The target was the FKBP-type PPIase domain of trigger factor from Polynucleobacter asymbioticus, and the starting design was a helical minibinder of 71 residues. All structures and outcomes described here were predicted computationally, not measured.

Target sequence: GDQVVIDFVGKLDGVEFAGGKAENFEFVLGEGRMLPEFEAAALGLKVGESKSFPLTFPADYHGKDVAGKTAEFTITVKSVNWAHMP

Starting design: MRELIRRLERAIREAAREEFSSKEEALAEVRRRMAEVLNAYEEEQGKEVNAVDGLALVRRFTREFLALINQ

Predicted complex (target, then binder):
Amino acid sequence: GDQVVIDFVGKLDGVEFAGGKAENFEFVLGEGRMLPEFEAAALGLKVGESKSFPLTFPADYHGKDVAGKTAEFTITVKSVNWAHMP
Amino acid sequence: MRELIRRLERAIREAAREEFSSKEEALAEVRRRMAEVLNAYEEEQGKEVNAVDGLALVRRFTREFLALINQ
């Protein structure tokens, strides 16, 4: 599948948390390794567009700030790189 | 990141070879060990694994552990 590059930022009650932000984050569509929430959000976006969606962390997640909570994530598509099979 | 993946895989494979009183207990223990691995890795790196990678890894290895113990 295609490689997508995004920026993302997660917030709890409007406040960013450690580990919730990244720039130029890369992932490949259709490999089943990425969070389905992120893949679904990215599929409908053109470069430069953004989408927000909720993401719930399990109660036993090691990141104490988000464990058991639902954060609001916003992604912005920076580029789509065609990763054609050789 | 490859080292983190290797450490998580080892943790679930080791837990899968152990005896537990129930599947619920086994799952709770492996989740605890994965959290320990992630915490240790972050301390070694001097920064947190981003929430997307972290959650994806926890979900992936939980599923892999369940597959191992359901054989």
């Amino acid at each position: 599948g295609d490689q997508v590059v995004i920026d993302f930022v997660g917030k709890l009650d409007g406040v960013e948390f450690a580990g919730g932000k990244a720039e130029n984050f890369e992932f490949v569509l259709g490999e089943g390794r990425m969070l389905p929430e992120f893949e679904a959000a990215a599929l409908g976006l053109k470069v430069g567009e953004s989408k927000s969606f909720p993401l719930t962390f399990p109660a036993d997640y090691h990141g104490k700030d988000v464990a058991g909570k639902t954060a609001e994530f916003t992604i912005t598509v920076k580029s789509v790189n065609w990763a054609h099979m050789p | 990141m490859r080292e983190l993946i290797r450490r998580l895989e080892r943790a679930i494979r080791e837990a899968a070879r152990e005896e537990f009183s129930s599947k619920e207990e086994a799952l709770a223990e492996v989740r605890r060990r994965m959290a320990e691995v992630l915490n240790a890795y972050e301390e070694e790196q001097g920064k947190e694994v981003n929430a997307v990678d972290g959650l994806a890894l926890v979900r992936r290895f939980t599923r892999e552990f369940l597959a191992l113990i359901n054989q």

Residues belong to the binder unless labelled as the target's. Helix 3 lay along a hydrophobic surface, with V52 against target F8, F25, M34, L35 and F38, and L55 against target L35, L55, F57 and P58. A51 formed a backbone-to-backbone hydrogen bond with target G19. From helix 2, A35, L38, N39 and E42 gathered around target H62. Salt bridges joined R31 to target D60 and R59 to target E37.

Each variant was built on, and compared with, the best design so far, called the reference.

## Variant 1: A35L, N50I, L55F

Together, A35L, N50I and L55F seemed to hurt predicted binding severely. The original residues had touched target H62, target F8 and the patch around target F57, respectively. The variant could not be placed reliably on the target, so no contacts were available to explain the loss.

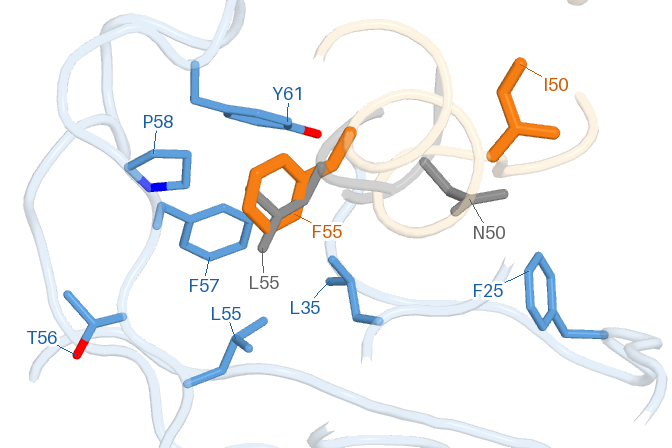
L55F and N50I near target F25, L35, F57 and Y61, with old side chains in gray, new ones in orange and target residues in blue. Here and below, any dashes link polar atoms that lie close in one sampled model; the description keeps to bonds found in a majority of the models.

## Variant 2: E42R, N50D

With E42R and N50D, predicted affinity fell sharply. One mutation reversed the charge of a hydrogen-bond partner of target H62, and the other put a charge beside target F8. Either could have been unfavorable, but no dependable binding mode emerged.

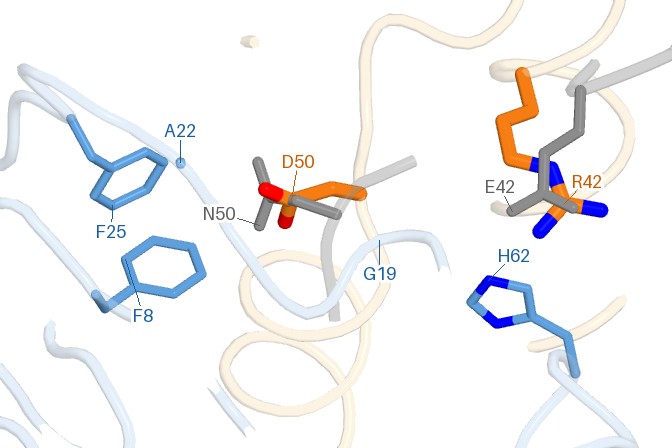
N50D and E42R with target F8, G19, F25 and H62.

## Variant 3: L38Y, V52M

Between the reference and the L38Y, V52M variant, the reference was by far the better predicted binder. Y38 still lay against target H62, though N39 no longer did. M52 kept most of valine's partners but lost target L35, while A51 gained target F73. The larger side chains may have shifted an already close fit.

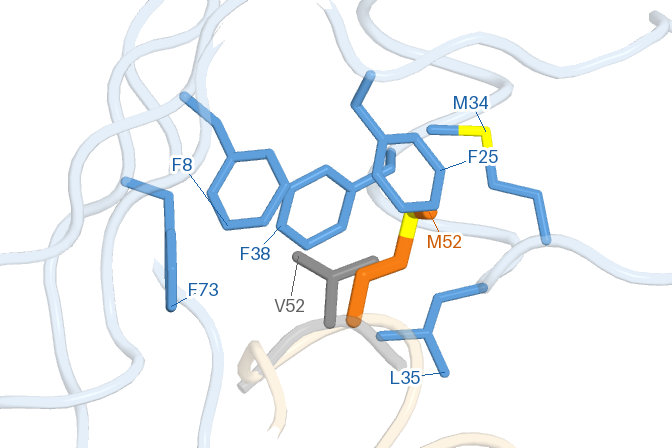
V52M among target F8, F25, M34, L35, F38 and F73.

## Variant 4: R60E

R60E seemed to matter little for predicted binding, and the reference was kept. The mutation removed a positive charge near target R33, but the glutamate found no lasting partner. The apparent repulsion had probably cost little.

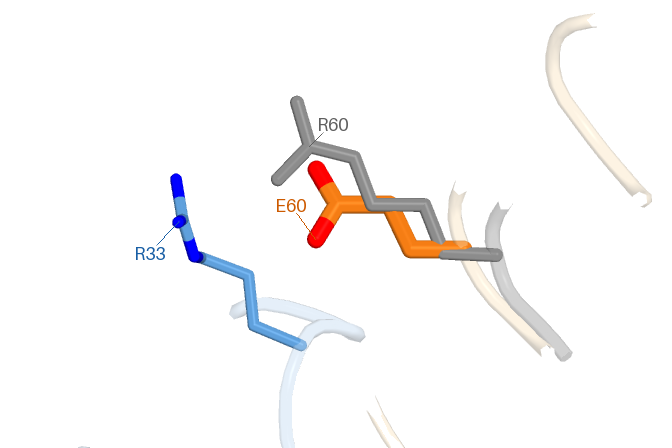
R60E and target R33.

## Variant 5: L38M, D53R

Predicted affinity increased with L38M and D53R, and this variant became the reference. Both positions kept their partners, target H62 and F25 respectively. Elsewhere, N50 gained hydrogen bonds to the backbone of target G19 and K21, and E42 added packing against target H62, while V52 lost target F25. The benefit may have come from better seating of these neighbors, and could not be assigned to either mutation alone.

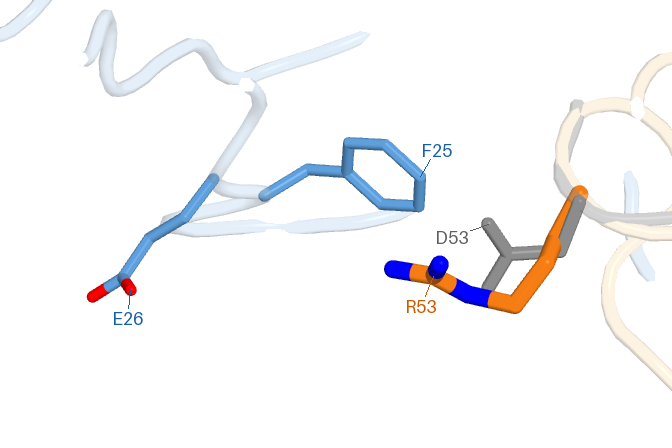
D53R beside target F25 and E26.

## Variant 6: M38E, R59I

Against the M38E, R59I variant, the reference was predicted to bind much better. M38 had rested on target H62, and R59 had touched target L35 and paired with target E37. Isoleucine cannot form that salt bridge, and glutamate offers less nonpolar surface than methionine, but the variant's placement was too uncertain to confirm either explanation.

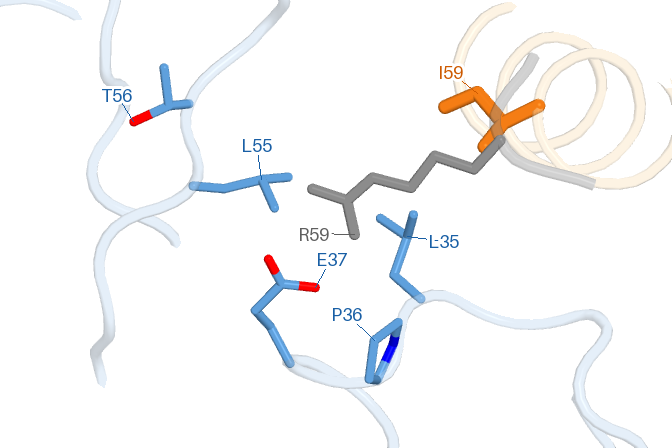
R59I, with the variant superimposed on the earlier design's pose, near target L35, P36 and E37.

## Variant 7: R31N, G54M, L55M

The combination of R31N, G54M and L55M appeared very harmful to modelled binding. N31 replaced the salt bridge to target D60 with a hydrogen bond. M54 reached target Y61 and H62, and M55 added target Y61 to leucine's partners, while V58 lost that ring. The missing charge pair, or crowding around the ring, may have outweighed the added packing.

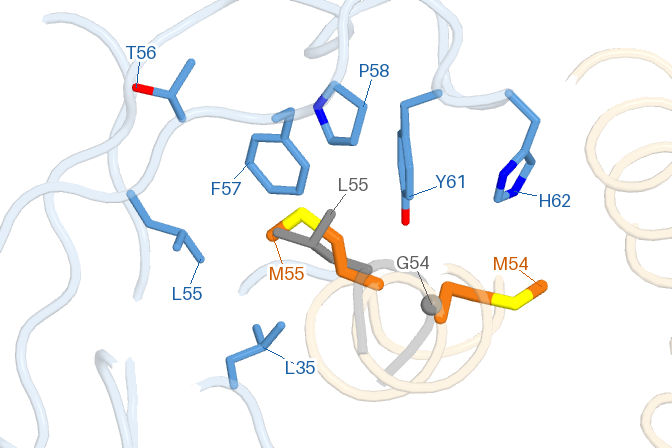
L55M and G54M with target L35, F57, Y61 and H62.

## Variant 8: I12V, E48K, A56M

Computed affinity rose with I12V, E48K and A56M, and all three were carried forward. Where alanine had reached only target L35, M56 also covered target F25 and M34, a nonpolar surface suited to a long, flexible side chain. E48 had merely grazed target A18, whereas K48 formed a salt bridge with target D65. The A51 backbone also gained a hydrogen bond to target Y61. Position 12 stayed clear of the target, making the other two mutations the likelier contributors.

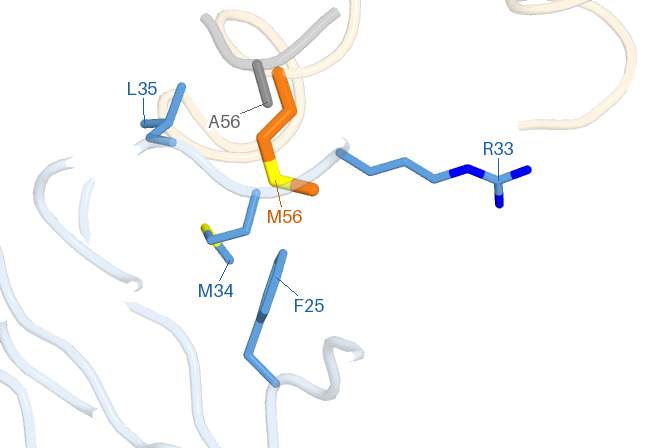
A56M with target F25, R33, M34 and L35.

## Variant 9: E42Q, N50G, V58I

Of the reference and the E42Q, N50G, V58I variant, the predictions strongly favored the reference. G50 lacked the side chain that had touched target F8 and hydrogen-bonded to target G19 and K21. Q42 and I58 only brushed their former partners, target H62 and Y61, and N39 lost target H62. A new hydrogen bond from the L55 backbone to target Y61 evidently did not compensate.

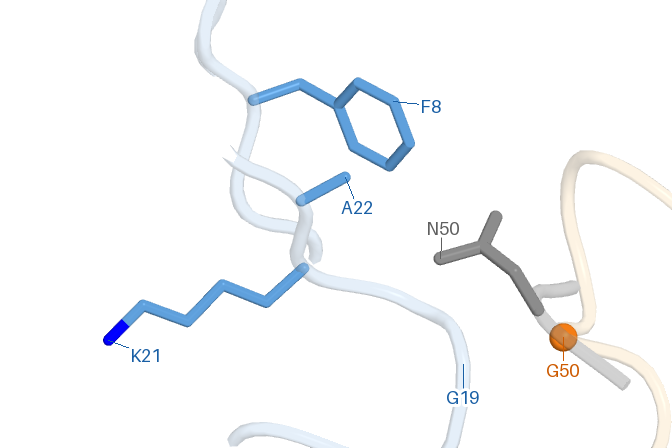
N50G near target F8, G19, K21 and A22.

## Variant 10: A67S

A67S had no apparent effect on predicted binding and was not retained. Neither alanine nor serine at this position, late in helix 3, made persistent contact with the target.

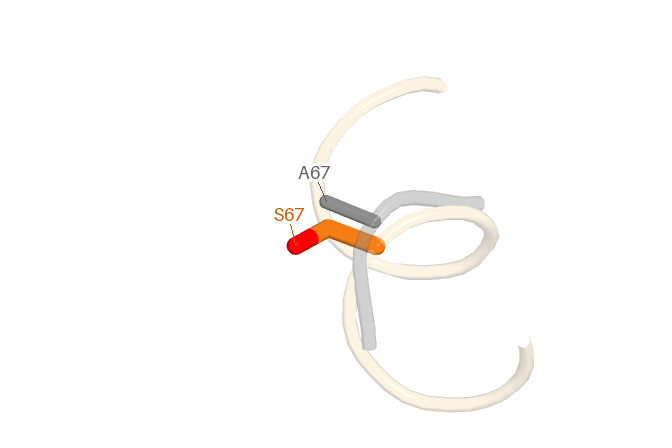
A67S, with no target residue near enough to be drawn.

## Variant 11: E42N, A51Q

The E42N, A51Q variant's predicted affinity dropped steeply. Q51 kept alanine's backbone hydrogen bonds and added contacts with target F17, G19 and Y61. However, the shorter N42 scarcely reached target H62, and packing was lost between R31 and target D60, N39 and target H62, and V58 and target Y61. A looser hold on this target loop plausibly outweighed the local gains.

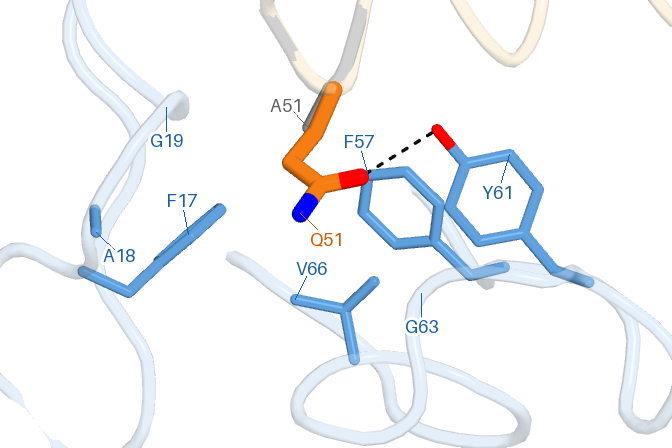
A51Q among target F17, G19, F57 and Y61.

## Variant 12: V52W, L55S, R59V

Compared with the V52W, L55S, R59V variant, the reference was expected to bind far better. In the reference, V52 sat against target F8, F38 and F73, L55 against the patch around target F57, and R59 against target P36. No trustworthy complex was obtained for the variant. Tryptophan may have been too bulky for its site, and serine too small and polar to replace leucine.

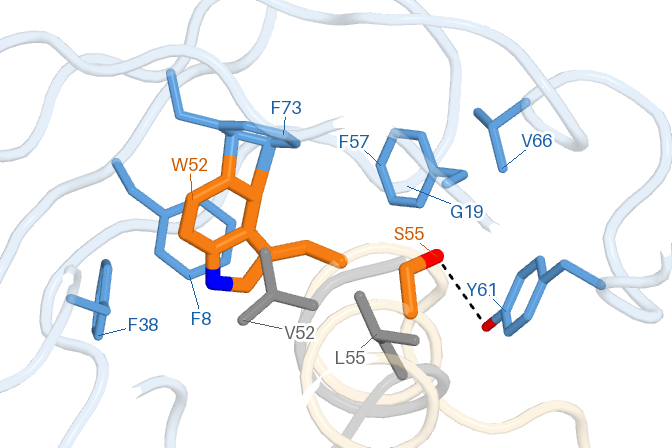
V52W and L55S with target F8, F38, F57, Y61 and F73.

## Variant 13: N50Q, G54D

N50Q with G54D seemed to weaken predicted binding greatly. Although only one methylene longer, Q50 lost asparagine's hydrogen bonds to the target backbone. D54 gained a hydrogen bond to target H62, but N39 and E42 stopped packing on that residue, and K48 lost its salt bridge to target D65. New contacts from A51 and V52 to target G19 suggested that the binder had shifted.

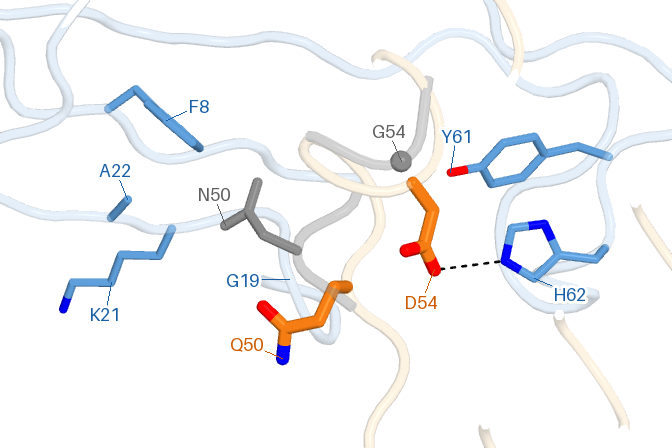
N50Q and G54D with target F8, G19, K21, Y61 and H62.

## Variant 14: M38R, N39D, L55F

Modelled affinity decreased drastically with M38R, N39D and L55F. R38 and the F55 backbone formed hydrogen bonds to target Y61, D39 formed one to target H62, and F55 kept leucine's packing partners. E42, however, lost its hold on target H62 entirely, and the new polar contacts may have been a poor exchange.

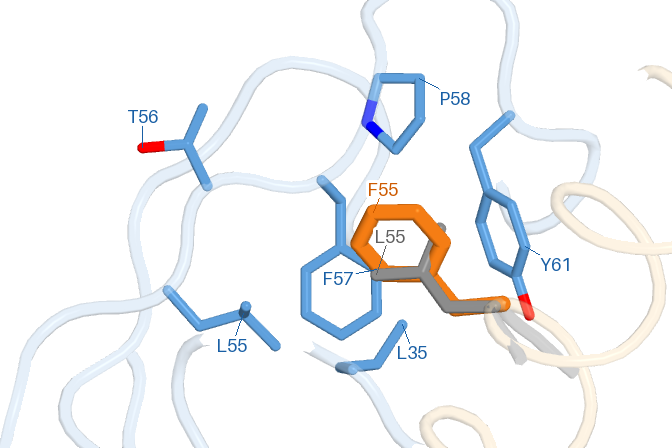
Binder mutation L55F against target L35, L55, F57, P58 and Y61.

## Variant 15: G54A

Between the reference and the G54A variant, the variant was the better predicted binder and became the new reference. Glycine had hardly touched target Y61, whereas the added methyl group packed against it. V52 regained target F25 and M34, although the A51 hydrogen bond and V58 contact with target Y61 were lost. Alanine probably filled a small gap, and may also have steadied helix 3.

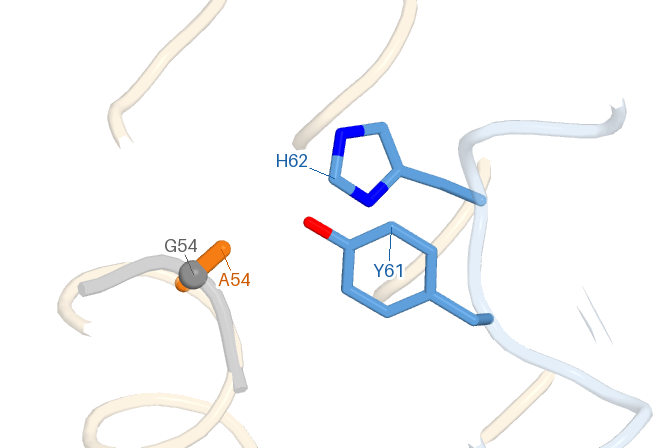
G54A beside target Y61 and H62.

## Variant 16: N39L, V49H, A54L

N39L, V49H and A54L together appeared to impair predicted binding. L39 still met target H62, and position 49 remained marginal, but L54 only skimmed target Y61 despite its size. N50 lost its hydrogen bond to target G19, K48 its packing on target A18, and V52 its contact with target F25. Leucine may not have fitted the space that alanine occupied.

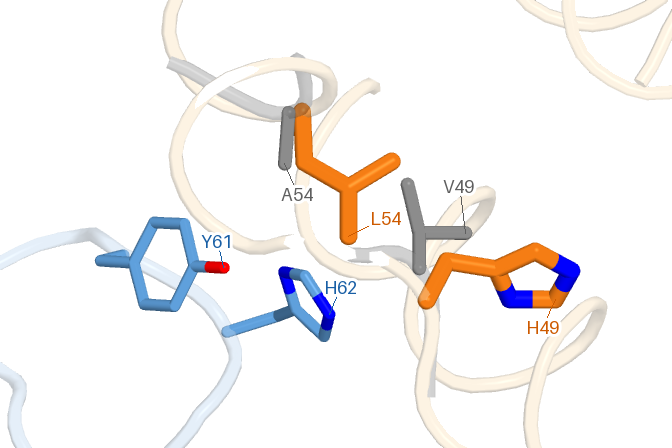
A54L and V49H with target Y61 and H62.

## Variant 17: M38L, M56A

Predicted affinity declined when M38L and M56A restored two starting residues. L38 still touched target H62, but A56 kept only target L35, giving up target F25 and M34. V52 also exchanged target F25 for target L35. The contacts pointed to position 56 as the likelier cause, although it was not tested alone.

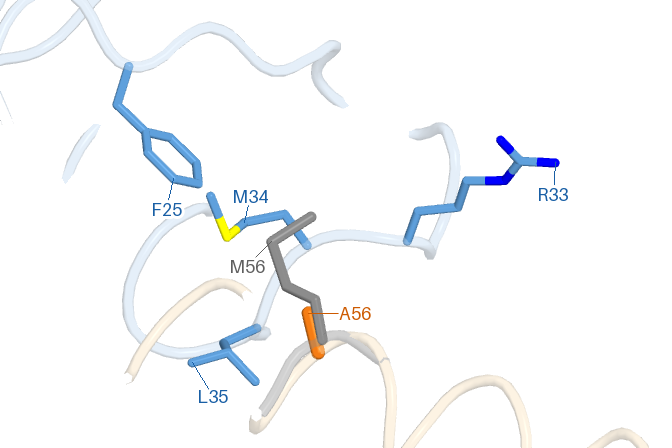
M56A with target F25, R33, M34 and L35.

## Variant 18: M38H, N50W, R60W

Set against the M38H, N50W, R60W variant, the reference was much the stronger predicted binder. The variant had no well-defined position on the target. R60 had made no steady contact and M38 had lain against target H62, while N50 had hydrogen-bonded to the target backbone in a way that tryptophan was unlikely to reproduce.

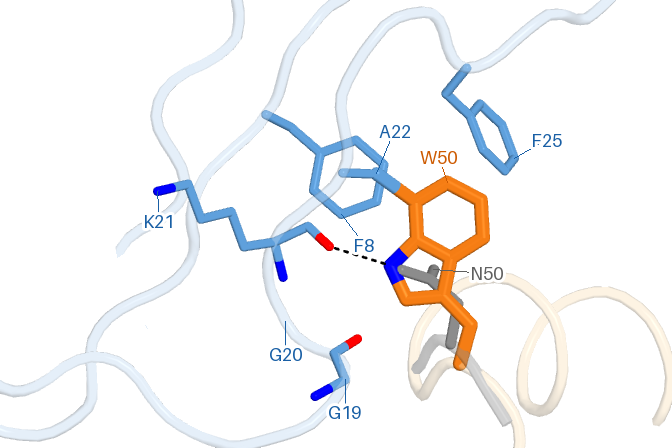
N50W near target F8, G19, K21 and F25.

## Variant 19: A35L, R53K

A35L with R53K seemed to damage computed binding badly. K53 kept arginine's contact with target F25. L35 met target D60 instead of target H62, and R31 lost its packing on target D60. Added bulk at position 35 may have disturbed helix 2 against this loop, though a contribution from R53K could not be excluded.

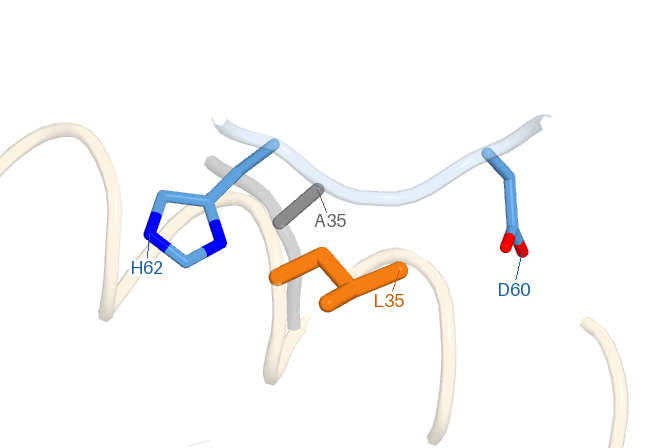
A35L with target D60 and H62.

## The resulting design

The best design was variant 15, which carried I12V, L38M, E48K, D53R, G54A and A56M. It was predicted to bind far better than the starting design, and its interface was modelled with confidence.

Final sequence: MRELIRRLERAVREAAREEFSSKEEALAEVRRRMAEVMNAYEEEQGKKVNAVRALMLVRRFTREFLALINQ

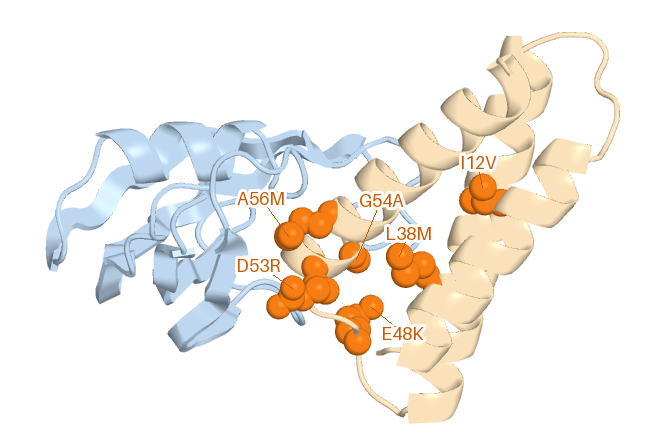
The final complex, with the target in pale blue, the binder in pale orange and side chains that differ from the start as orange spheres.

## What the target favored

The predictions favored a helix presenting medium-sized nonpolar side chains to the target's hydrophobic surface: V52 among target F8, F25, M34, F38 and F73, L55 on target L35, F57, P58 and Y61, and M56 across target F25, M34 and L35. R53 also lay on target F25. Position 54 suited alanine against target Y61, the only improvement traced to a single mutation.

Around this core, the favored design hydrogen-bonded to the target backbone, through N50 to target G19 and K21, the A51 backbone to target G19, and R59 and R63 to target G32. On helix 2, R31 paired with target D60, while a small A35, M38, N39 and an acidic E42 enclosed target H62. K48 ended against target A18, so its earlier salt bridge appeared dispensable.

The predictions disfavored every variant that replaced N50, E42, V52, L55 or R59, enlarged A35 or A51, or went beyond alanine at position 54. Those mutations all came in combinations, so each warning remains an inference. Single changes at positions 60 and 67 made little difference. Overall, the predictions favored added nonpolar packing that preserved the N50 hydrogen bonds and the hold on target D60 and H62, and argued against gaining contacts at their expense.